# A minibinder and its variants against a bacterial endonuclease

The starting design is an 84-residue helical minibinder that sits against an endonuclease from the Terrabacteria group.

Starting design: QYSIDVPNFEAAEFQRALFIVGMENPGDKPIGEMIDKLQDDDELLKKLFGELIKEIEEKGFKTSKEVREALMRILREEYKKQNQ

Target: MTQLKEGDFFLPYNKNLVERAREMRKNPTPAEGKLWNLLKGTRPFGRDGIRVWRQRPIDHFIVDFYIPQLNLVIEVDGDSHFSPDGQAYDQERSRIIEGYDLTVVRFTNHEVLHNLDEVWERICEFLPF

A model of the two together, with the target as the first chain:
């Protein structure tokens, strides 16, 4: 059973990504917006101290959603173009993020837009209760 | 303890401060709701960043604790304004 993480949640990141992350938060894709509204509006996120951060810099990447107390990164396909579509780049991205003891869960735009209940169920598997 | 670069307080340090304050106050409704709102409201984000910068400069804050305490007060005050 997963226990909520306590203590120092600070992960390194390139501070030059802060402005880009801010711009991405202002201009979410429809899927990103839909998932954000679900997460920020639904228990136990927020209420039990399970905080969600969106467009969060980690290392030299900006992840779509970061839930530090669950050691969880959520990626929604359709904006993973930090590389020119290379599978090696996507694998290296995942390897680096997982090196911080984070789990990466990926959904397609279609899953978020049309199968949100299933997306929610997958995310809830990480809750410690 | 969390590290905020107070002498070089820029937008990145404001984001660090929000992150730290949010993680240090789990289940705190005013803090949590304001942090969620700031992720959606860029004009409010810039407003509160400016308020914190001004307070750091006027009061001569030197430590991360001083900055985090001021940020918590600013967030709680803004919450009260929005729920009047």
């Amino acid at each position: 059973m997963t226990q909520l993480k306590e203590g120092d949640f600070f992960l390194p990141y390139n501070k030059n990504l802060v402005e880009r992350a801010r711009e991405m938060r202002k201009n979410p894709t429809p899927a990103e917006g839909k998932l954000w509204n679900l997460l920020k509006g639904t228990r136990p996120f927020g209420r039990d101290g399970i905080r969600v951060w969106r467009q969060r810099p980690i290392d030299h990447f900006i992840v779509d959603f970061y839930i530090p107390q669950l050691n969880l990164v959520i990626e929604v396909d359709g904006d993973s173009h930090f590389s020119p579509d290379g599978q090696a780049y996507d694998q290296e991205r995942s390897r680096i993020i997982e090196g911080y003891d984070l789990t990466v869960v990926r959904f397609t735009n279609h899953e978020v837009l049309h199968n949100l209940d299933e997306v929610w169920e997958r995310i809830c598997e990480f809750l410690p209760f | 303890q969390y590290s905020i670069d107070v002498p070089n307080f820029e937008a990145a340090e404001f984001q660090r401060a929000l992150f730290i304050v949010g993680m240090e106050n789990p289940g705190d409704k005013p803090i949590g709701e304001m942090i969620d709102k700031l992720q959606d409201d860029d004009e409010l984000l810039k407003k509160l960043f400016g308020e914190l910068i001004k307070e750091i400069e006027e009061k001569g804050f030197k430590t991360s604790k001083e900055v985090r305490e001021a940020l918590m007060r600013i967030l709680r005050e803004e919450y009260k304004k929005q729920n009047q």

On the binder's first helix, F19 and M23 rest on a largely aromatic patch formed by target F9, W53, Y66 and P68, while A12 lies against target K15 and V18. On the second, I35 covers target W53, Q39 hydrogen-bonds to the backbone of target V52 and R54, D36 pairs with target R51, and D40 pairs with target K40 and R54. The third helix brings D42 to target R22 and K26. All structures and outcomes here are computed predictions, with no experimental confirmation.

1. Relative to the starting design, the Y2L and P7E variant is predicted to bind far worse. Binder Y2 hydrogen-bonds to the backbone of target G7, which a leucine side chain cannot do, whereas P7 has no stable contact. The variant cannot be placed reliably, so the lost bond is only a possible cause.

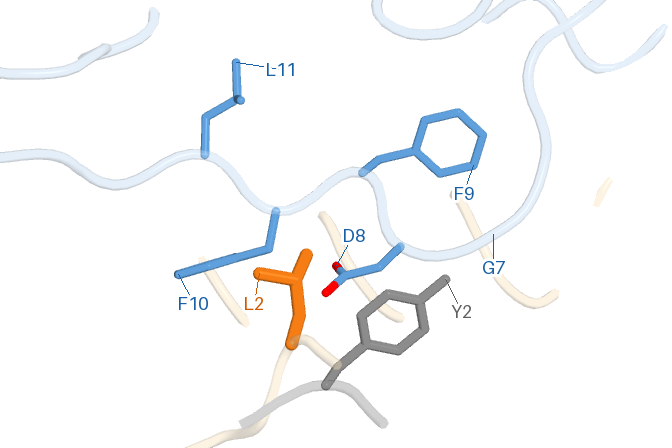
Y2L overlaid on the earlier pose near target G7 and F10, with the old side chain gray, the new one orange and target residues blue. These views use one predicted model apiece and draw its polar contacts as dashes; the text goes by what most predictions agree on, which may be fewer bonds.

2. The binder bearing Y2G and L18M underperforms the running best, still the start, by a wide predicted margin. Glycine removes the same hydroxyl and makes the loop more flexible, while L18 only grazes target W53 to begin with. No dependable binding mode remains, and either substitution could contribute.

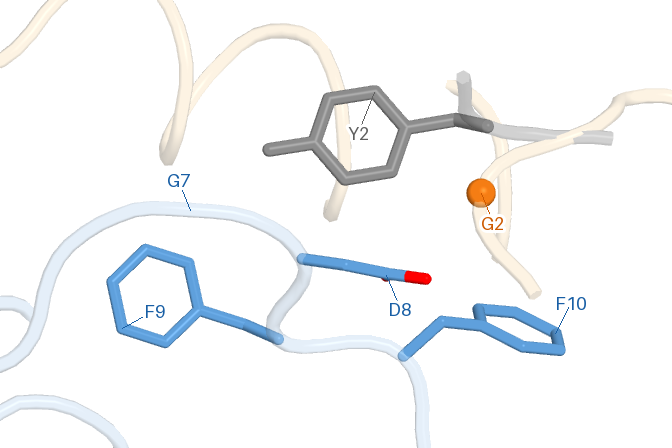
Y2G overlaid on the earlier pose beside target G7 through F10.

3. For R16K, D40P and K46L, predicted binding is much lower. Binder D40 normally hydrogen-bonds to target W36 alongside its salt bridges, and proline can do neither. That loss may outweigh any relief from taking the charge of binder K46 away from target R22, although the R16 contact with target F10 is also at stake and the pose is uncertain.

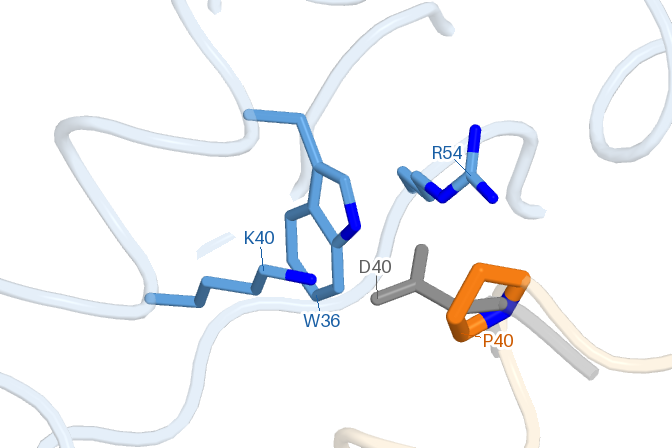
D40P overlaid on the earlier pose among target W36, K40 and R54.

4. Relative to the running best, the design with A12F, G32S and D42E is expected to bind far worse. Phenylalanine adds bulk by target K15 and V18, serine adds a side chain near target R51, and glutamate lengthens the acid facing target R22 and K26. Without a credible pose, the cause stays open.

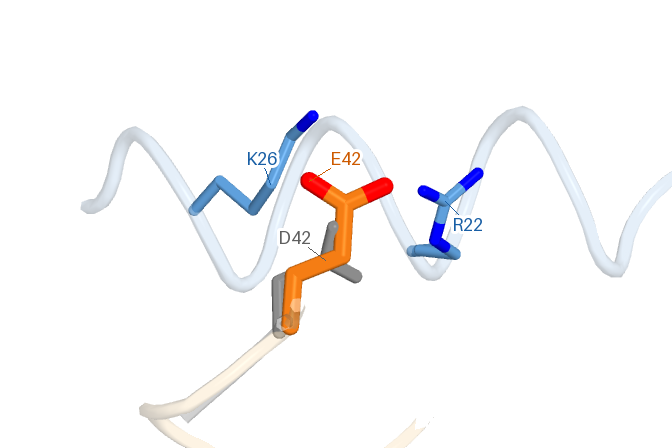
D42E overlaid on the earlier pose facing target R22 and K26.

5. The binder bearing Y2R and K46R falls far short of the running best in the prediction, and finds no settled position. It gives up the tyrosine that bonds to target G7 and keeps a cation beside target R22. Extra positive charge plausibly suits this basic surface poorly.

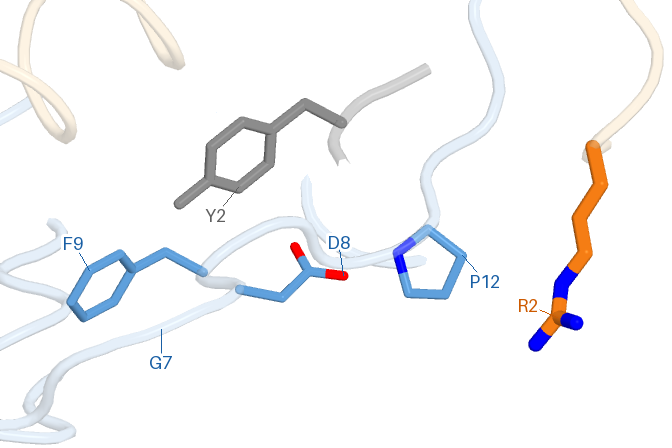
Y2R overlaid on the earlier pose near target G7, D8 and P12.

6. For Q15N, R16K and F19L, modelled binding drops sharply, and the placement becomes unreliable. Binder F19 nests among target F9, W53, R56, Y66 and P68, a space leucine probably fills less well. The accompanying changes, at the lightly engaged Q15 and at R16 beside target F10, may share the blame.

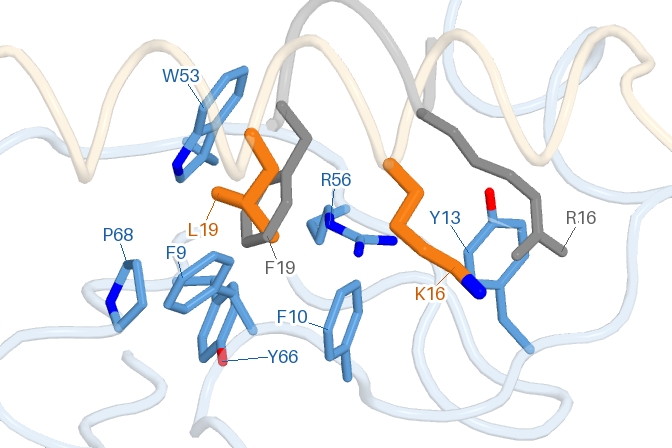
F19L and R16K with target F9, F10, W53 and Y66.

7. Relative to the running best, the design with E13D, Q15E and R16L is predicted to bind far better. Position 13, previously unengaged, now forms a salt bridge with target K15. E15 lies against target V18 and pairs with target R25, both of which the glutamine only brushed. L16 gives up the arginine's packing on target F10, and D42 packs less against target R22. Each substitution makes the binder more negative, so charge complementarity is a likely explanation. All three are carried forward.

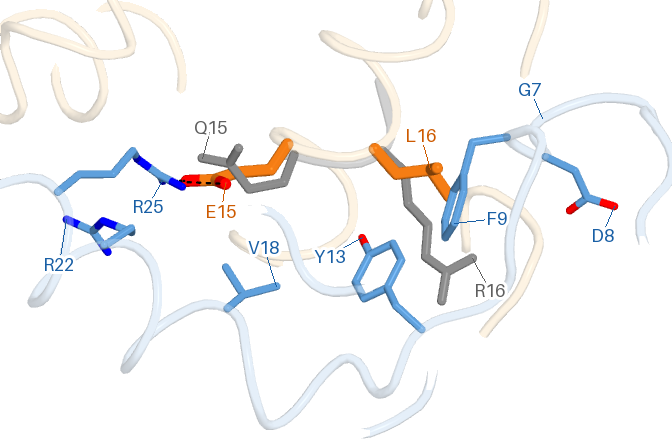
R16L and Q15E with target Y13, V18, R22 and R25.

8. The binder bearing Y2L, L16E and M23N underperforms the new running best in the prediction. L2 moves from target P12 to L11 and Y13, E16 pairs with target R56, and N23 hydrogen-bonds to target W53. Against that, methionine's packing on target P68 and Q69 disappears, as does that of D40 on target W36. The new polar contacts may not repay the lost packing.

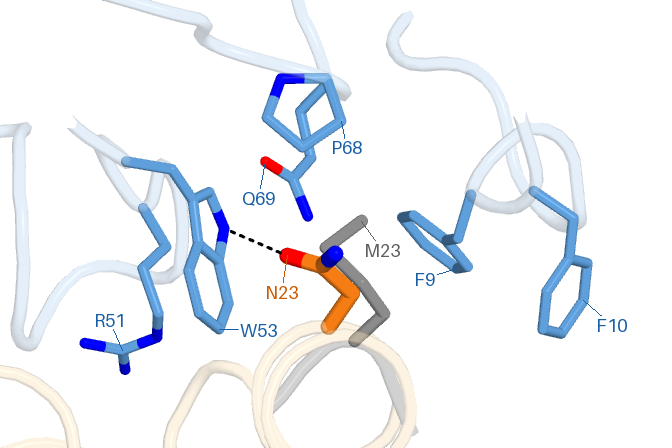
M23N with target F9, W53, P68 and Q69.

9. For I35Q and D40L, computed binding is much lower, with no trustworthy pose. Glutamine puts a polar group where isoleucine covers target W53, and leucine puts a hydrocarbon where aspartate meets target W36, K40 and R54. Both look like chemical mismatches, though their effects cannot be separated.

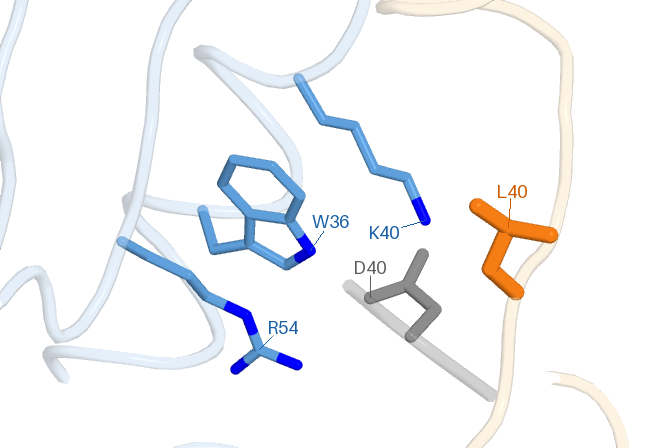
D40L overlaid on the earlier pose beside target W36, K40 and R54.

10. Relative to the running best, the design with A12F, L16E and Q39E is expected to bind about the same, and is not kept. The binder shifts: E39 exchanges glutamine's bonds to the target strand for a salt bridge with target R54, and D40 lets go of target W36 and K40. In apparent compensation, F12 and E16 lean on target Y13, E16 pairs with target R56, and E33 with target R47. A large residue at position 12 is thus tolerated in this setting.

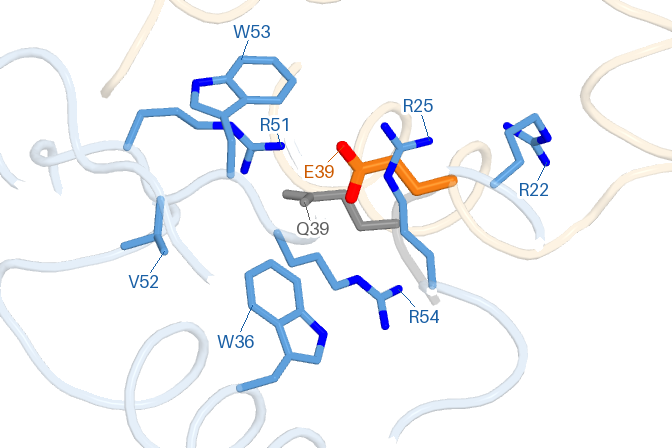
Q39E with target R22, R25, W36, V52 and R54.

11. The binder bearing E15Q and D42G trails the running best by a large predicted margin and cannot be positioned with confidence. It lacks the acids that pair with target R25 (from E15) and with target R22 and K26 (from D42). Leaving that basic helix without those partners is the likely cost, and glycine may also loosen the binder's own helix.

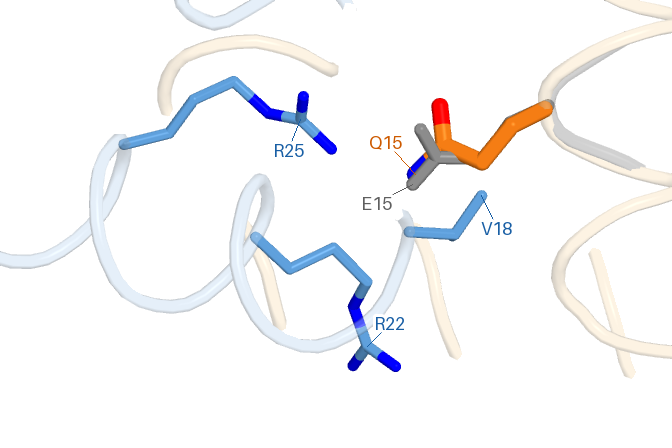
E15Q overlaid on the earlier pose near target V18, R22 and R25.

12. For N25W and D42Y, predicted binding is steady, and the running best stands. Binder position 25 makes no lasting contact either way. Y42 lies along target R22 and K26 in place of the salt bridges, while E15 picks up target R22 and binder K46 no longer sits close to it. The charge at 42 therefore seems replaceable, at least with E15 present.

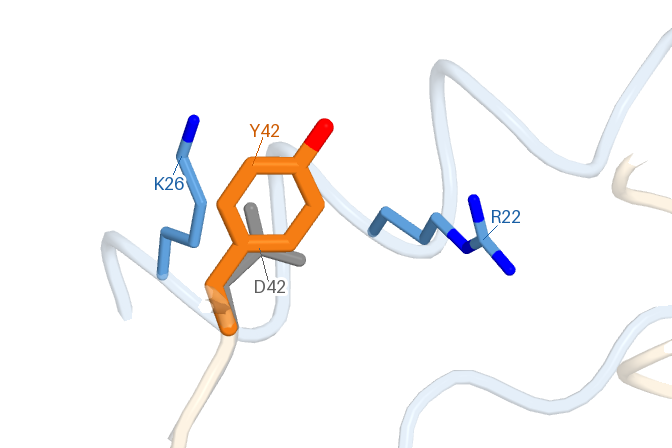
D42Y beside target R22 and K26.

13. Relative to the running best, the design with F19N, D42L and K65E is predicted to bind far worse, and has no well-defined pose. The chief suspect is the small, polar asparagine replacing the ring in the target's aromatic patch, since position 42 has already tolerated losing its charge and K65 only skims target E6. The substitution is not tested alone, however.

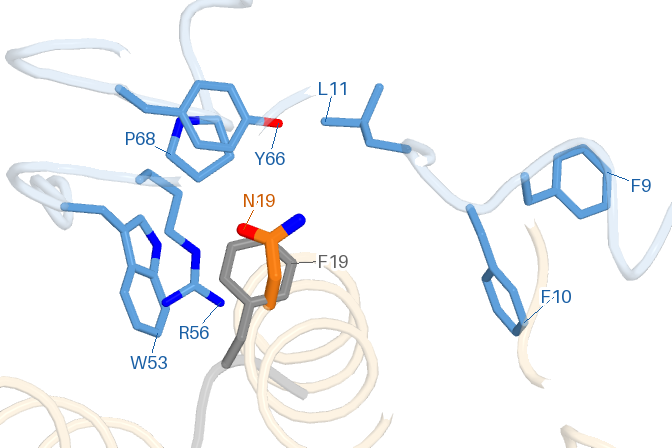
F19N among target F9, F10, W53, Y66 and P68.

14. The binder bearing E15K, D40Y and D42P greatly underperforms the running best in the model. The acids serving target R25, K40, R54, R22 and K26 are gone, and a lysine would now face target R25. No reliable pose emerges, but repulsion, lost ion pairs and a proline in the third helix could all contribute.

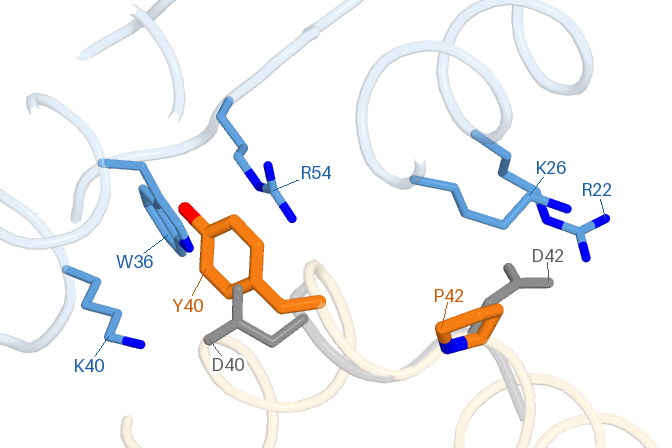
D40Y and D42P overlaid on the earlier pose with target R22, K26, W36, K40 and R54.

15. For E15D and P26T, predicted binding is higher. The shorter acid stays against target V18 but switches its salt bridge from target R25 to R56 and adds a hydrogen bond to target Y13. T26 only brushes the loop where proline rested on target G49. The contacts point toward D15 without isolating it, and both substitutions are carried forward.

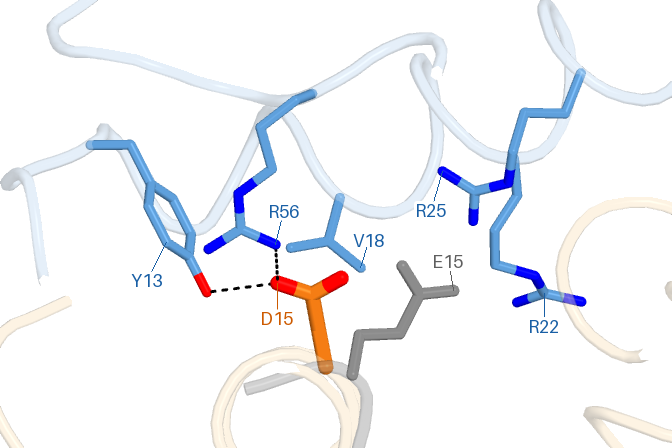
E15D with target Y13, V18, R25 and R56.

16. Relative to this running best, the design with M23E, G27D and Q39E is expected to bind far worse. E23 hydrogen-bonds to target W53 but brings a charge into the hydrophobic patch and loses target F9, R51 and Q69. D27 lacks glycine's backbone bond to target D48. The binder shifts again, with E39 giving up the bonds to the target strand and D40 its bond to target W36. Negative charge apparently helps only in the right places.

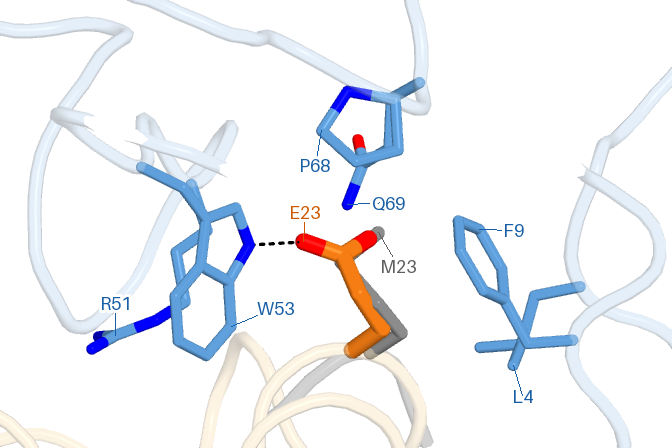
M23E with target L4, F9, W53 and P68.

17. The binder bearing Y2P, T26P and Q39E is predicted to underperform the running best. P2 meets target L11 and Y13 rather than F10, and P26 returns to target G49. E39 again pairs with target R54 in a shifted pose that separates D40 from target W36 and K40. That shift recurs in every Q39E design, suggesting that glutamine holds the register, though the net cost varies with the accompanying substitutions.

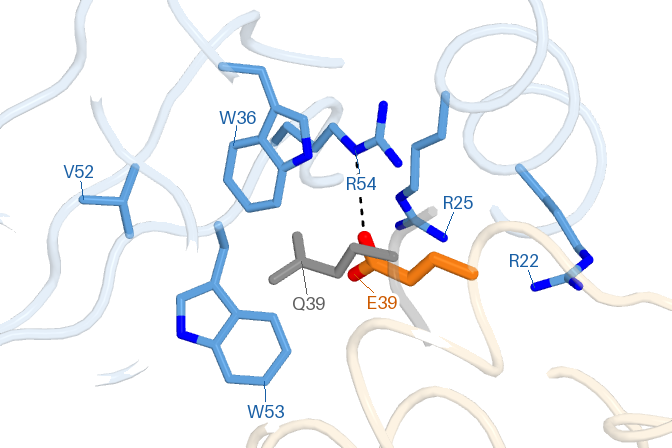
Q39E with target R25, W36, V52, W53 and R54.

The best of the series is design 15, which differs from the start by E13D, Q15D, R16L and P26T. It has a confidently modelled interface and is predicted to bind far better than the start.

Final design: QYSIDVPNFEAADFDLALFIVGMENTGDKPIGEMIDKLQDDDELLKKLFGELIKEIEEKGFKTSKEVREALMRILREEYKKQNQ

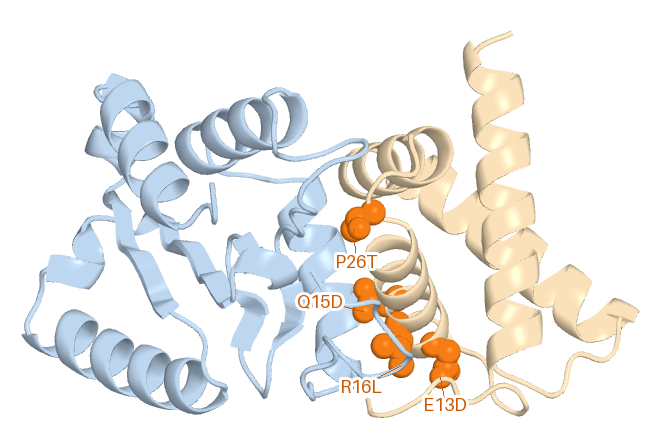
The final complex, with the target pale blue, the binder pale orange and the side chains that differ from the start as orange spheres.

Against this target, the predictions favor a hydrophobic center ringed by well-placed acids. The center wants an aromatic ring at binder position 19 and nonpolar side chains such as M23 and I35 around target W53. Beside it, a neutral Q39 bonds to the backbone of target V52 and R54. On the rim, the favored acids are D15 for target R56 and Y13, D36 for target R51, and D40 for target W36, K40 and R54. Position 42 can meet target R22 and K26 with either aspartate's charge or tyrosine's packing.

Because substitutions always come in groups, the cautions are inferences. The predictions disfavor shrinking F19, making 23 or 35 polar, removing the acid at 15 or 40, and adding positive charge to the binding face. They also favor keeping binder Y2: its partners vary, but every design that replaces it fares worse.